A helical minibinder against an NMDAR2C subunit

The surface this binder covers is part loop and part helix, with a nonpolar patch lying between polar and positively charged side chains. It belongs to a protein from Pseudomonadaceae that is listed as an N-methyl-D-aspartate receptor NMDAR2C subunit. All structures and binding effects described here are predicted by computation, and none comes from a laboratory measurement.

The target sequence is: MHDGRRPGIVSLPATATGPTMSRLDPTRWNRLWQQLGATTPADSFEHLLAAYSAPDRAYHSDAHIAACLAHFDTWQHLAEHPHLVELALWTHDLVYDTRRQDNEAASAEQAVAWLEAAGLGHHGEVVRALILATCHQAPPQGADAGLVVDLDLSILAAPPSVYDAYETAIRQEYHWVPEPLFRAGRSKLLKQLLAHPALYHNAPLAERWEQPARENLQRALLALGAE

The 83-residue binder starts as: MDLREIYRALFKIYEFLSKIEDFLEEEIRRAERRLARSKDREDRRYYRGMREDLRDLLSAIRRLMIILIQLMAIVEQLIEKER

Predicted starting complex, target first:
Amino acid sequence: MHDGRRPGIVSLPATATGPTMSRLDPTRWNRLWQQLGATTPADSFEHLLAAYSAPDRAYHSDAHIAACLAHFDTWQHLAEHPHLVELALWTHDLVYDTRRQDNEAASAEQAVAWLEAAGLGHHGEVVRALILATCHQAPPQGADAGLVVDLDLSILAAPPSVYDAYETAIRQEYHWVPEPLFRAGRSKLLKQLLAHPALYHNAPLAERWEQPARENLQRALLALGAE
Amino acid sequence: MDLREIYRALFKIYEFLSKIEDFLEEEIRRAERRLARSKDREDRRYYRGMREDLRDLLSAIRRLMIILIQLMAIVEQLIEKER
């Protein structure tokens, strides 16, 4: 029920106000398009801000994207095509509605439309595949998809108070779901994550994140069962 | 008709769909294990097609479950208004 949604990051500063105070940096966005060899698509940064600042985005907000990009700064050397990975990270949650099951496909459609507008349509299928990898429907294919998926799941390894805030934010995004159904669906998702032999695909990330992530997941699962 | 009876009926349907969801998820895992171990081209094609068909069914079941949850949320609100 709640599957396919990705974790995010704990609160940086308590409030970011207005688009110019967002955790998302328009200079970085413009630099990415320059690195891809193009001009930034018109109004694209404003579109990003509107999407990631929407009132219902308790977790899947600009803070989540900023966290993914901060980790990307550390780990981008693992990417074969780092600029396509970065574009996928910026765009993978553009469409987010907890009542849908095609959020990642819809987000990919927007990223592909921007690539086409920029004369870079030949990158479209690669970026689409990277964004779709964030669905958790299949093992990621290749180094770039593995990196996108690992960075999207970085929240699982956060300090306990940060992880617990993430669980609260997810519940807020699913506020429309009756409590017993939410608890059942969330418990099922956490059990499925714990059943994987490895949460992370890149060895240096797994070394750092695997055990903290499993501790957080187990603690959250116990808390769901206790209520 | 009593709203609480409607809620209970919706919940029974939800439980049934949840069992179908569990079954489809396991069948997909089984197909993936067969793909990982198979080297024969025809077997891989067969299991890949089966996996995709099962994924389509799973998506349809999950869409129905979402609609059902939305209906139960509405009925819960209506029960609250009766008070």
């Amino acid at each position: 029920m709640h599957d396919g949604r990705r974790p995010g990051i704990v609160s940086l500063p308590a409030t970011a106000t207005g688009p110019t105070m967002s955790r998302l940096d328009p200079t970085r966005w413009n630099r990415l398009w320059q690195q891809l060899g193009a001009t930034t698509p018109a109004d694209s940064f404003e579109h990003l801000l509107a999407a990631y600042s929407a009132p219902d985005r308790a977790y899947h907000s600009d803070a989540h994207i900023a966290a993914c990009l901060a980790h990307f700064d550390t780990w981008q050397h693992l990417a074969e095509h780092p600029h396509l990975v970065e574009l996928a990270l910026w765009t993978h949650d553009l469409v987010y509605d907890t009542r849908r099951q095609d959020n990642e496909a819809a987000s990919a459609e927007q990223a592909v439309a921007w690539l086409e507008a920029a004369g870079l349509g030949h990158h479209g299928e690669v970026v689409r595949a990277l964004i779709l990898a964030t669905c958790h429907q299949a093992p990621p294919q290749g180094a770039d998809a593995g990196l996108v998926v690992d960075l999207d799941l970085s929240i699982l390894a956060a300090p306990p108070s940060v992880y617990d805030a993430y669980e609260t934010a997810i519940r807020q995004e699913y506020h429309w779901v009756p409590e017993p159904l939410f608890r059942a669906g969330r418990s099922k998702l956490l059990k499925q994550l714990l059943a994987h032999p490895a949460l992370y695909h890149n060895a240096p990330l797994a070394e750092r994140w695997e055990q903290p992530a499993r501790e957080n997941l187990q603690r959250a699962l116990l808390a769901l069962g206790a209520e | 008709m009593d709203l609480r009876e409607i809620y209970r009926a919706l919940f029974k349907i939800y439980e049934f769909l949840s069992k179908i969801e569990d079954f489809l998820e396991e069948e997909i895992r089984r197909a993936e294990r067969r793909l990982a171990r198979s080297k024969d081209r025809e077997d891989r094609r067969y299991y890949r097609g089966m996996r995709e068909d099962l994924r389509d069914l799973l998506s349809a079941i999950r869409r129905l479950m979402i609609i059902l949850i939305q209906l139960m949320a509405i009925v819960e609100q209506l029960i609250e208004k009766e008070r």

The target's nonpolar patch consists of loop residues W176, V177 and P178 together with helical L181. Another loop presents R99, R100 and Q101, while K188 and Q192 are helical. From the binder's first helix, F11 and Y14 rest against target L181, and E21, D22 and E25 form salt bridges with target K188. The binder's second helix, from S59 to A73, runs across the R99 to Q101 loop and the nonpolar patch.

Each trial makes one mutation in the best design so far, called the template, and is judged against it. At first the template is the starting design.

If you tried A73->P in the binder, what outcome for binding would you anticipate? The prediction is a large decline. A73 sits in the second helix against target P178, and proline keeps that contact. The likely trouble lies in the backbone: proline has no amide hydrogen to donate to the helix, and it may bend a stretch that lies along the nonpolar patch.

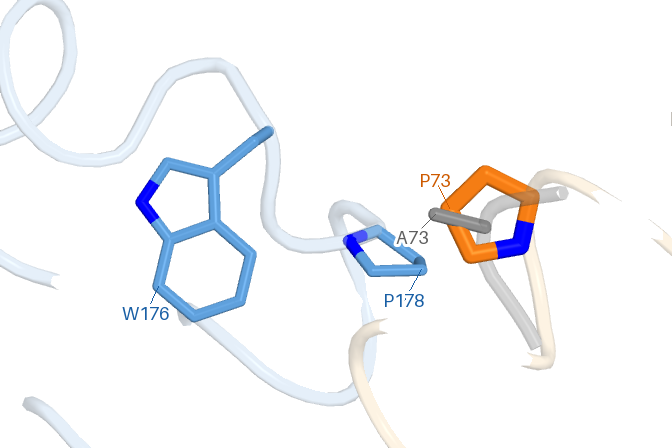
A73->P is shown near target W176 and P178, with the old side chain in gray, the new one in orange and the target's residues in blue. In every panel, a dashed line is a polar contact in that particular model; the text counts only contacts that most of the models share.

Is the D22->Y variant expected to keep, gain or lose binding to the target? It is likely to lose binding. In the first helix, D22 pairs its negative charge with target K188, whereas tyrosine finds no lasting contact with the target. The mutation appears to give up a salt bridge for nothing in return.

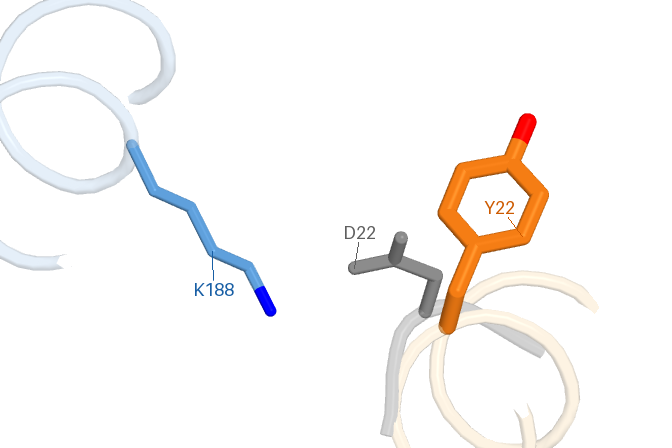
D22->Y is shown with target K188.

How does the I66->E variant bind compared with the template? It is predicted to bind more weakly. I66, in the second helix, lies against target R99 and Q101, and glutamate keeps only Q101. Elsewhere, binder R62 loses its contact with Q101 and binder E76 gains one with target P178. An acid near an arginine may look attractive, but no salt bridge appears, which suggests that this loop is better met by a nonpolar side chain.

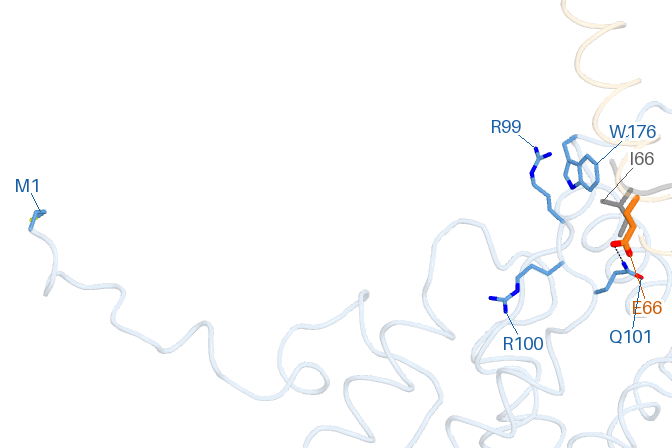
I66->E is shown with target R99, R100, Q101 and W176.

Does I69->Y weaken or strengthen the binder's association with the target? In the model it weakens it greatly. I69 reaches from the second helix to target W176, V177 and L181. Tyrosine touches the same residues, and binder E76 picks up target P178, so lost contacts do not explain the drop. A plausible reading is that the rigid ring is too bulky to sit well on this patch.

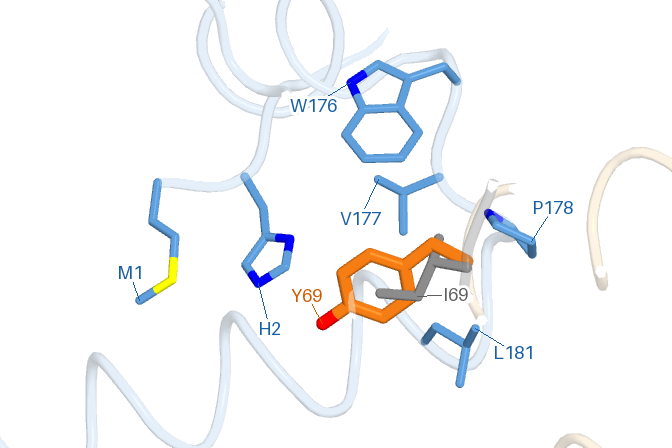
I69->Y is shown with target W176, V177, P178 and L181.

Does M65->Y improve the affinity of this binder for the target? No, predicted affinity drops. Position 65 is in the second helix, and neither methionine nor tyrosine holds a consistent contact with the target. The contacts leave this result unexplained, though the ring might disturb the binder's own packing.

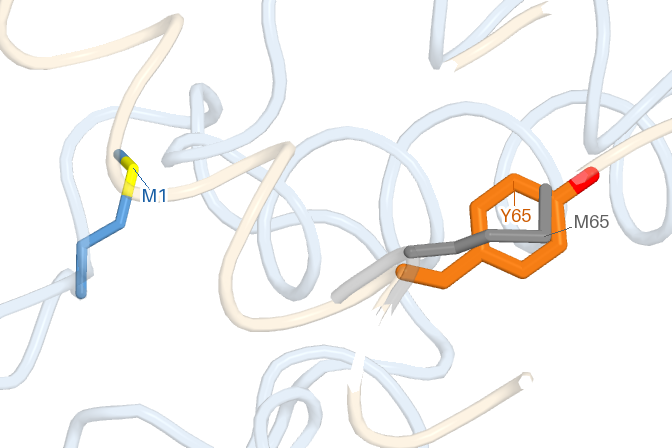
M65->Y is shown with target M1.

Which binds the target more tightly, the E21->K variant or the template? The template is predicted to, by a wide margin. E21 in the first helix forms a salt bridge with target K188, and lysine puts a positive charge next to that positive charge. Binder E25 also loses its bridge to K188, so the reversal seems to unsettle the acidic cluster beyond the mutated position.

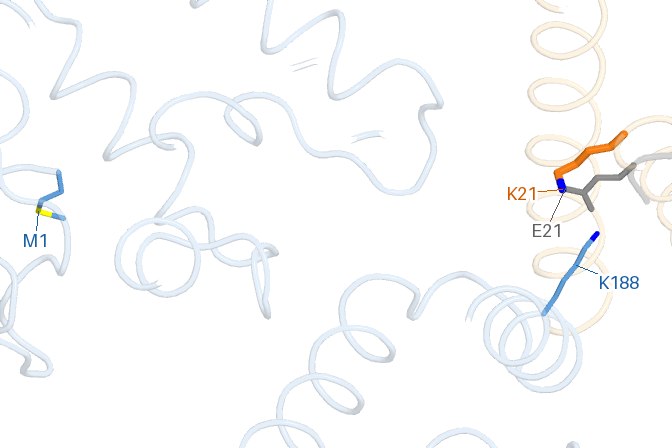
E21->K is shown with target K188 and M1.

What would you anticipate for binding after E25->R? The model gives a decline. One turn further along the first helix, E25 makes a salt bridge with target K188 and a hydrogen bond with target Q192. Arginine keeps a hydrogen bond to Q192 but cannot pair with a lysine. Binder S18 gains hydrogen bonding to K188, which apparently does not replace the attraction between opposite charges.

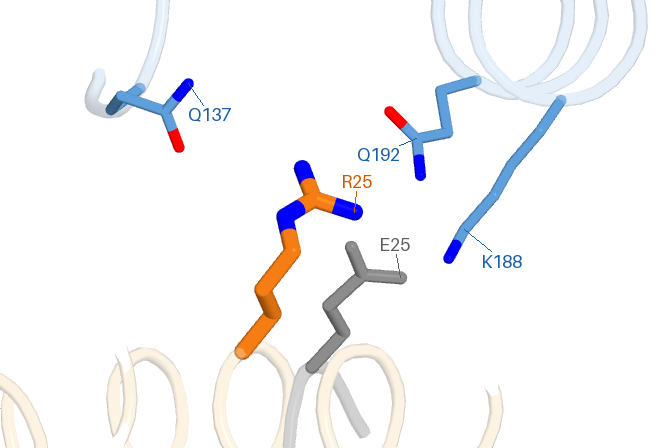
E25->R is shown with target Q137, K188 and Q192.

Should the E25->T variant keep, gain or lose binding? It is expected to lose binding. Short, neutral threonine holds on to neither target K188 nor Q192. Binder S18 again hydrogen bonds to K188, while binder I66 slips away from target R99. Since both a neutral and a positive replacement fare worse, the negative charge of E25 is probably what matters.

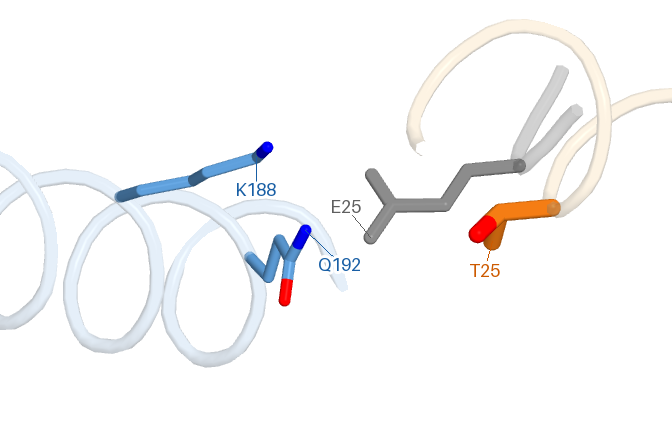
E25->T is shown with target K188 and Q192.

How does the E21->R variant compare with the template in binding? Its modelled binding is weaker. The salt bridge to target K188 again gives way to a meeting of like charges. Arginine also leans against K188, and the E25 bridge survives, which may be why the loss is smaller than with lysine. None of the mutations so far is kept.

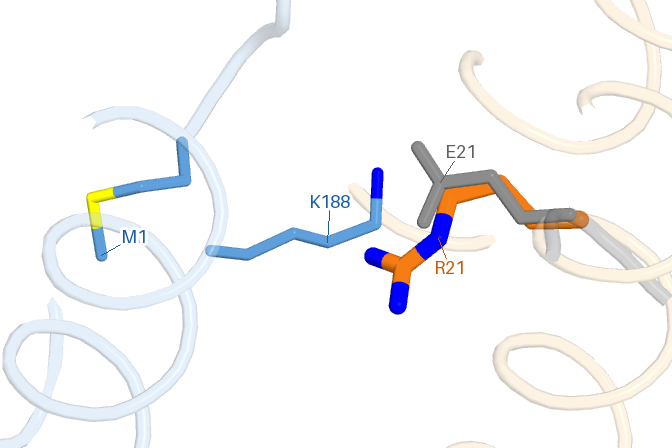
E21->R is shown with target K188 and M1.

Does R63->G weaken or strengthen the association? It is predicted to strengthen it. Position 63, in the second helix, only grazes target Q101 as either arginine or glycine, and binder R62 loses its firm contact with Q101. The contacts therefore do not account for the gain. Glycine usually destabilizes a helix, but removing a long, positive side chain near the target's R99 and R100 may relieve crowding or repulsion. R63->G becomes part of the template.

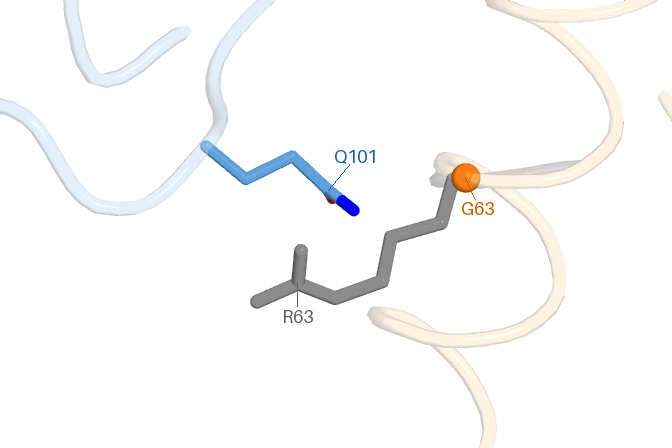
R63->G is shown with target Q101.

Does I69->W improve affinity for the target? No, computed affinity falls steeply. Like isoleucine, tryptophan touches target W176, V177 and L181. It is wholly at home among nonpolar groups, so the echo of the tyrosine result points to size and shape: a broad aromatic ring probably keeps the second helix from settling onto the patch.

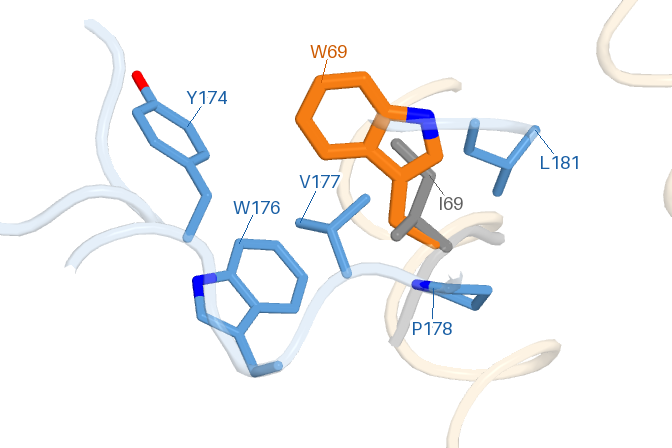
I69->W is shown with target Y174, W176, V177, P178 and L181.

Which binds more tightly, the I66->L variant or the template? The prediction favors the variant. Isoleucine lies against target R99 and Q101, while leucine meets R99, R100 and W176, linking the polar loop to the nonpolar patch. Its neighbors in the binder gain as well: G63 makes a backbone hydrogen bond with target Q101, Q70 hydrogen bonds to the backbone of target R99, and A73 reaches target W176.

Leucine is the same size as isoleucine but branches further from the backbone, and that shape seems to let the helix seat more closely. I66->L joins R63->G in the template.

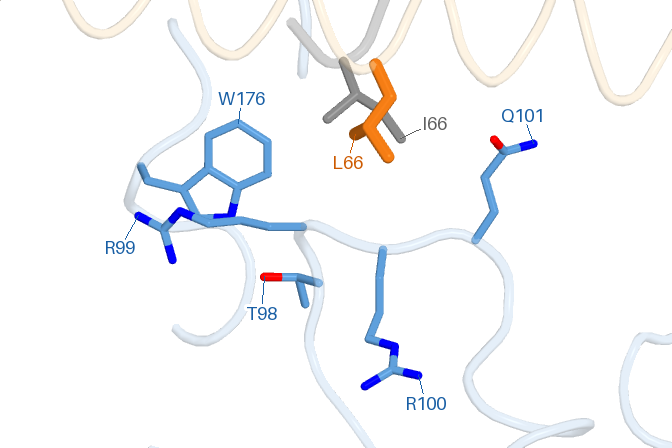
I66->L is shown with target T98, R99, R100, Q101 and W176.

If you tried R62->F, what would you expect for binding? A decline is predicted. In the current template, R62 in the second helix only brushes target Q101 and Q137, and phenylalanine brushes Q101 alone. So small a change in contact explains little, but a nonpolar ring may be poorly suited to this polar edge.

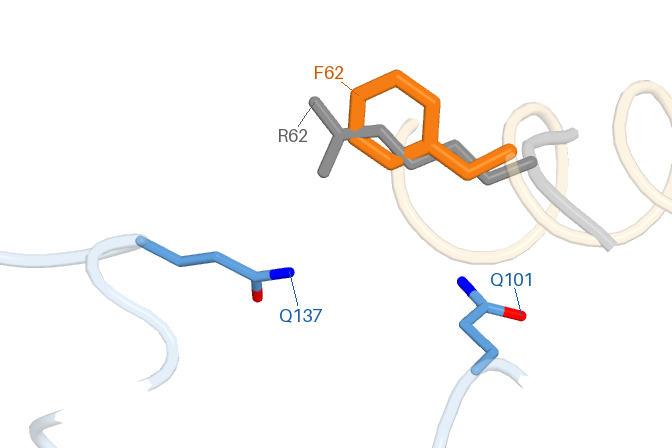
R62->F is shown with target Q101 and Q137.

Is the R62->N variant expected to keep, gain or lose binding? It is likely to keep it. Asparagine also makes only light contact with target Q101, and binder G63 loses its backbone hydrogen bond to that residue at no evident cost. Taken with the phenylalanine result, this suggests that position 62 prefers a polar side chain but needs no charge. With no gain, the template retains R62.

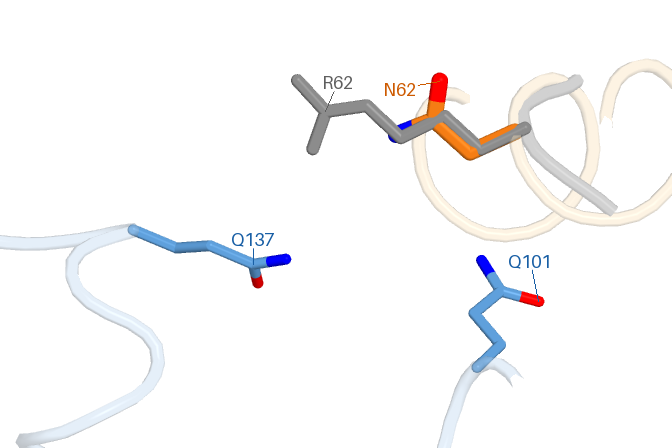
R62->N is shown with target Q101 and Q137.

How does the E32->L variant bind relative to the template? In the model it binds about equally well. E32, far along the first helix, just skims target P139, and leucine has no persistent contact at all. The position appears too peripheral for this change to matter, and the mutation is not kept.

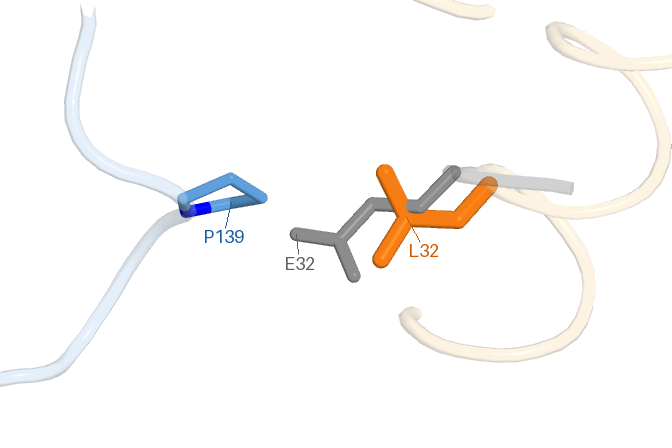
E32->L is shown with target P139.

Does I69->M weaken or strengthen the association? It is predicted to do neither. Methionine preserves the contacts with target W176, V177 and L181. So do tyrosine and tryptophan, but methionine is slim and flexible and can presumably adapt to the space that isoleucine fills. The template keeps I69.

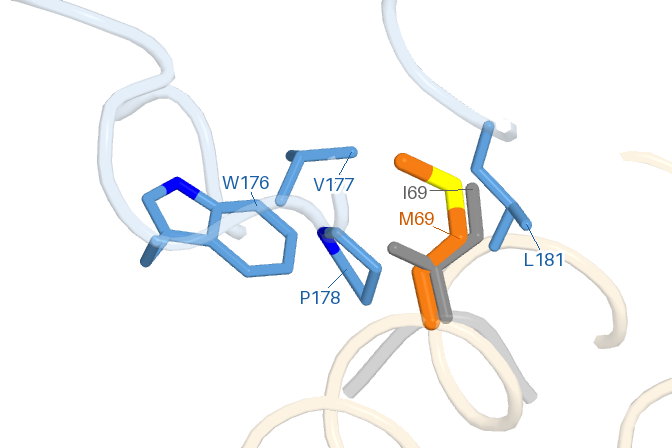
I69->M is shown with target W176, V177, P178 and L181.

The best design overall carries R63->G and I66->L. It is predicted to bind better than the starting design, and its interface is modelled with confidence. Its sequence is: MDLREIYRALFKIYEFLSKIEDFLEEEIRRAERRLARSKDREDRRYYRGMREDLRDLLSAIRGLMLILIQLMAIVEQLIEKER

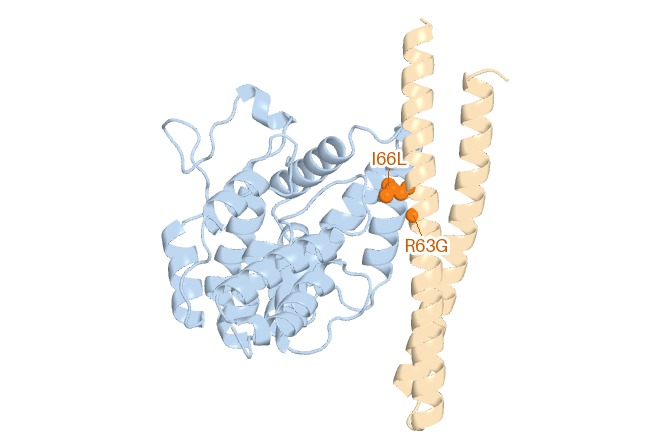
The whole final complex is shown with the target in pale blue, the binder in pale orange and the side chains that differ from the start as orange spheres.

For this target, the predictions favor an acidic cluster facing K188, supplied by binder E21, D22 and E25, with E25 also reaching target Q192. Every replacement tried in that cluster lowers predicted binding, whether neutral or positive.

On the target's W176 to L181 patch, they favor isoleucine or methionine at binder position 69 and alanine over proline at 73. Binder F11, Y14 and M72 cover target L181, and E76 meets target P178, although these positions are untested. Along the target's R99 to Q101 loop, they favor leucine at 66, glycine over arginine at 63 and a polar residue at 62, with the untested S59 and Q70 contributing hydrogen bonds.

The predictions argue most strongly against aromatic rings at 69, proline at 73 and lysine at 21. They also discourage glutamate at 66, phenylalanine at 62 and tyrosine at 65.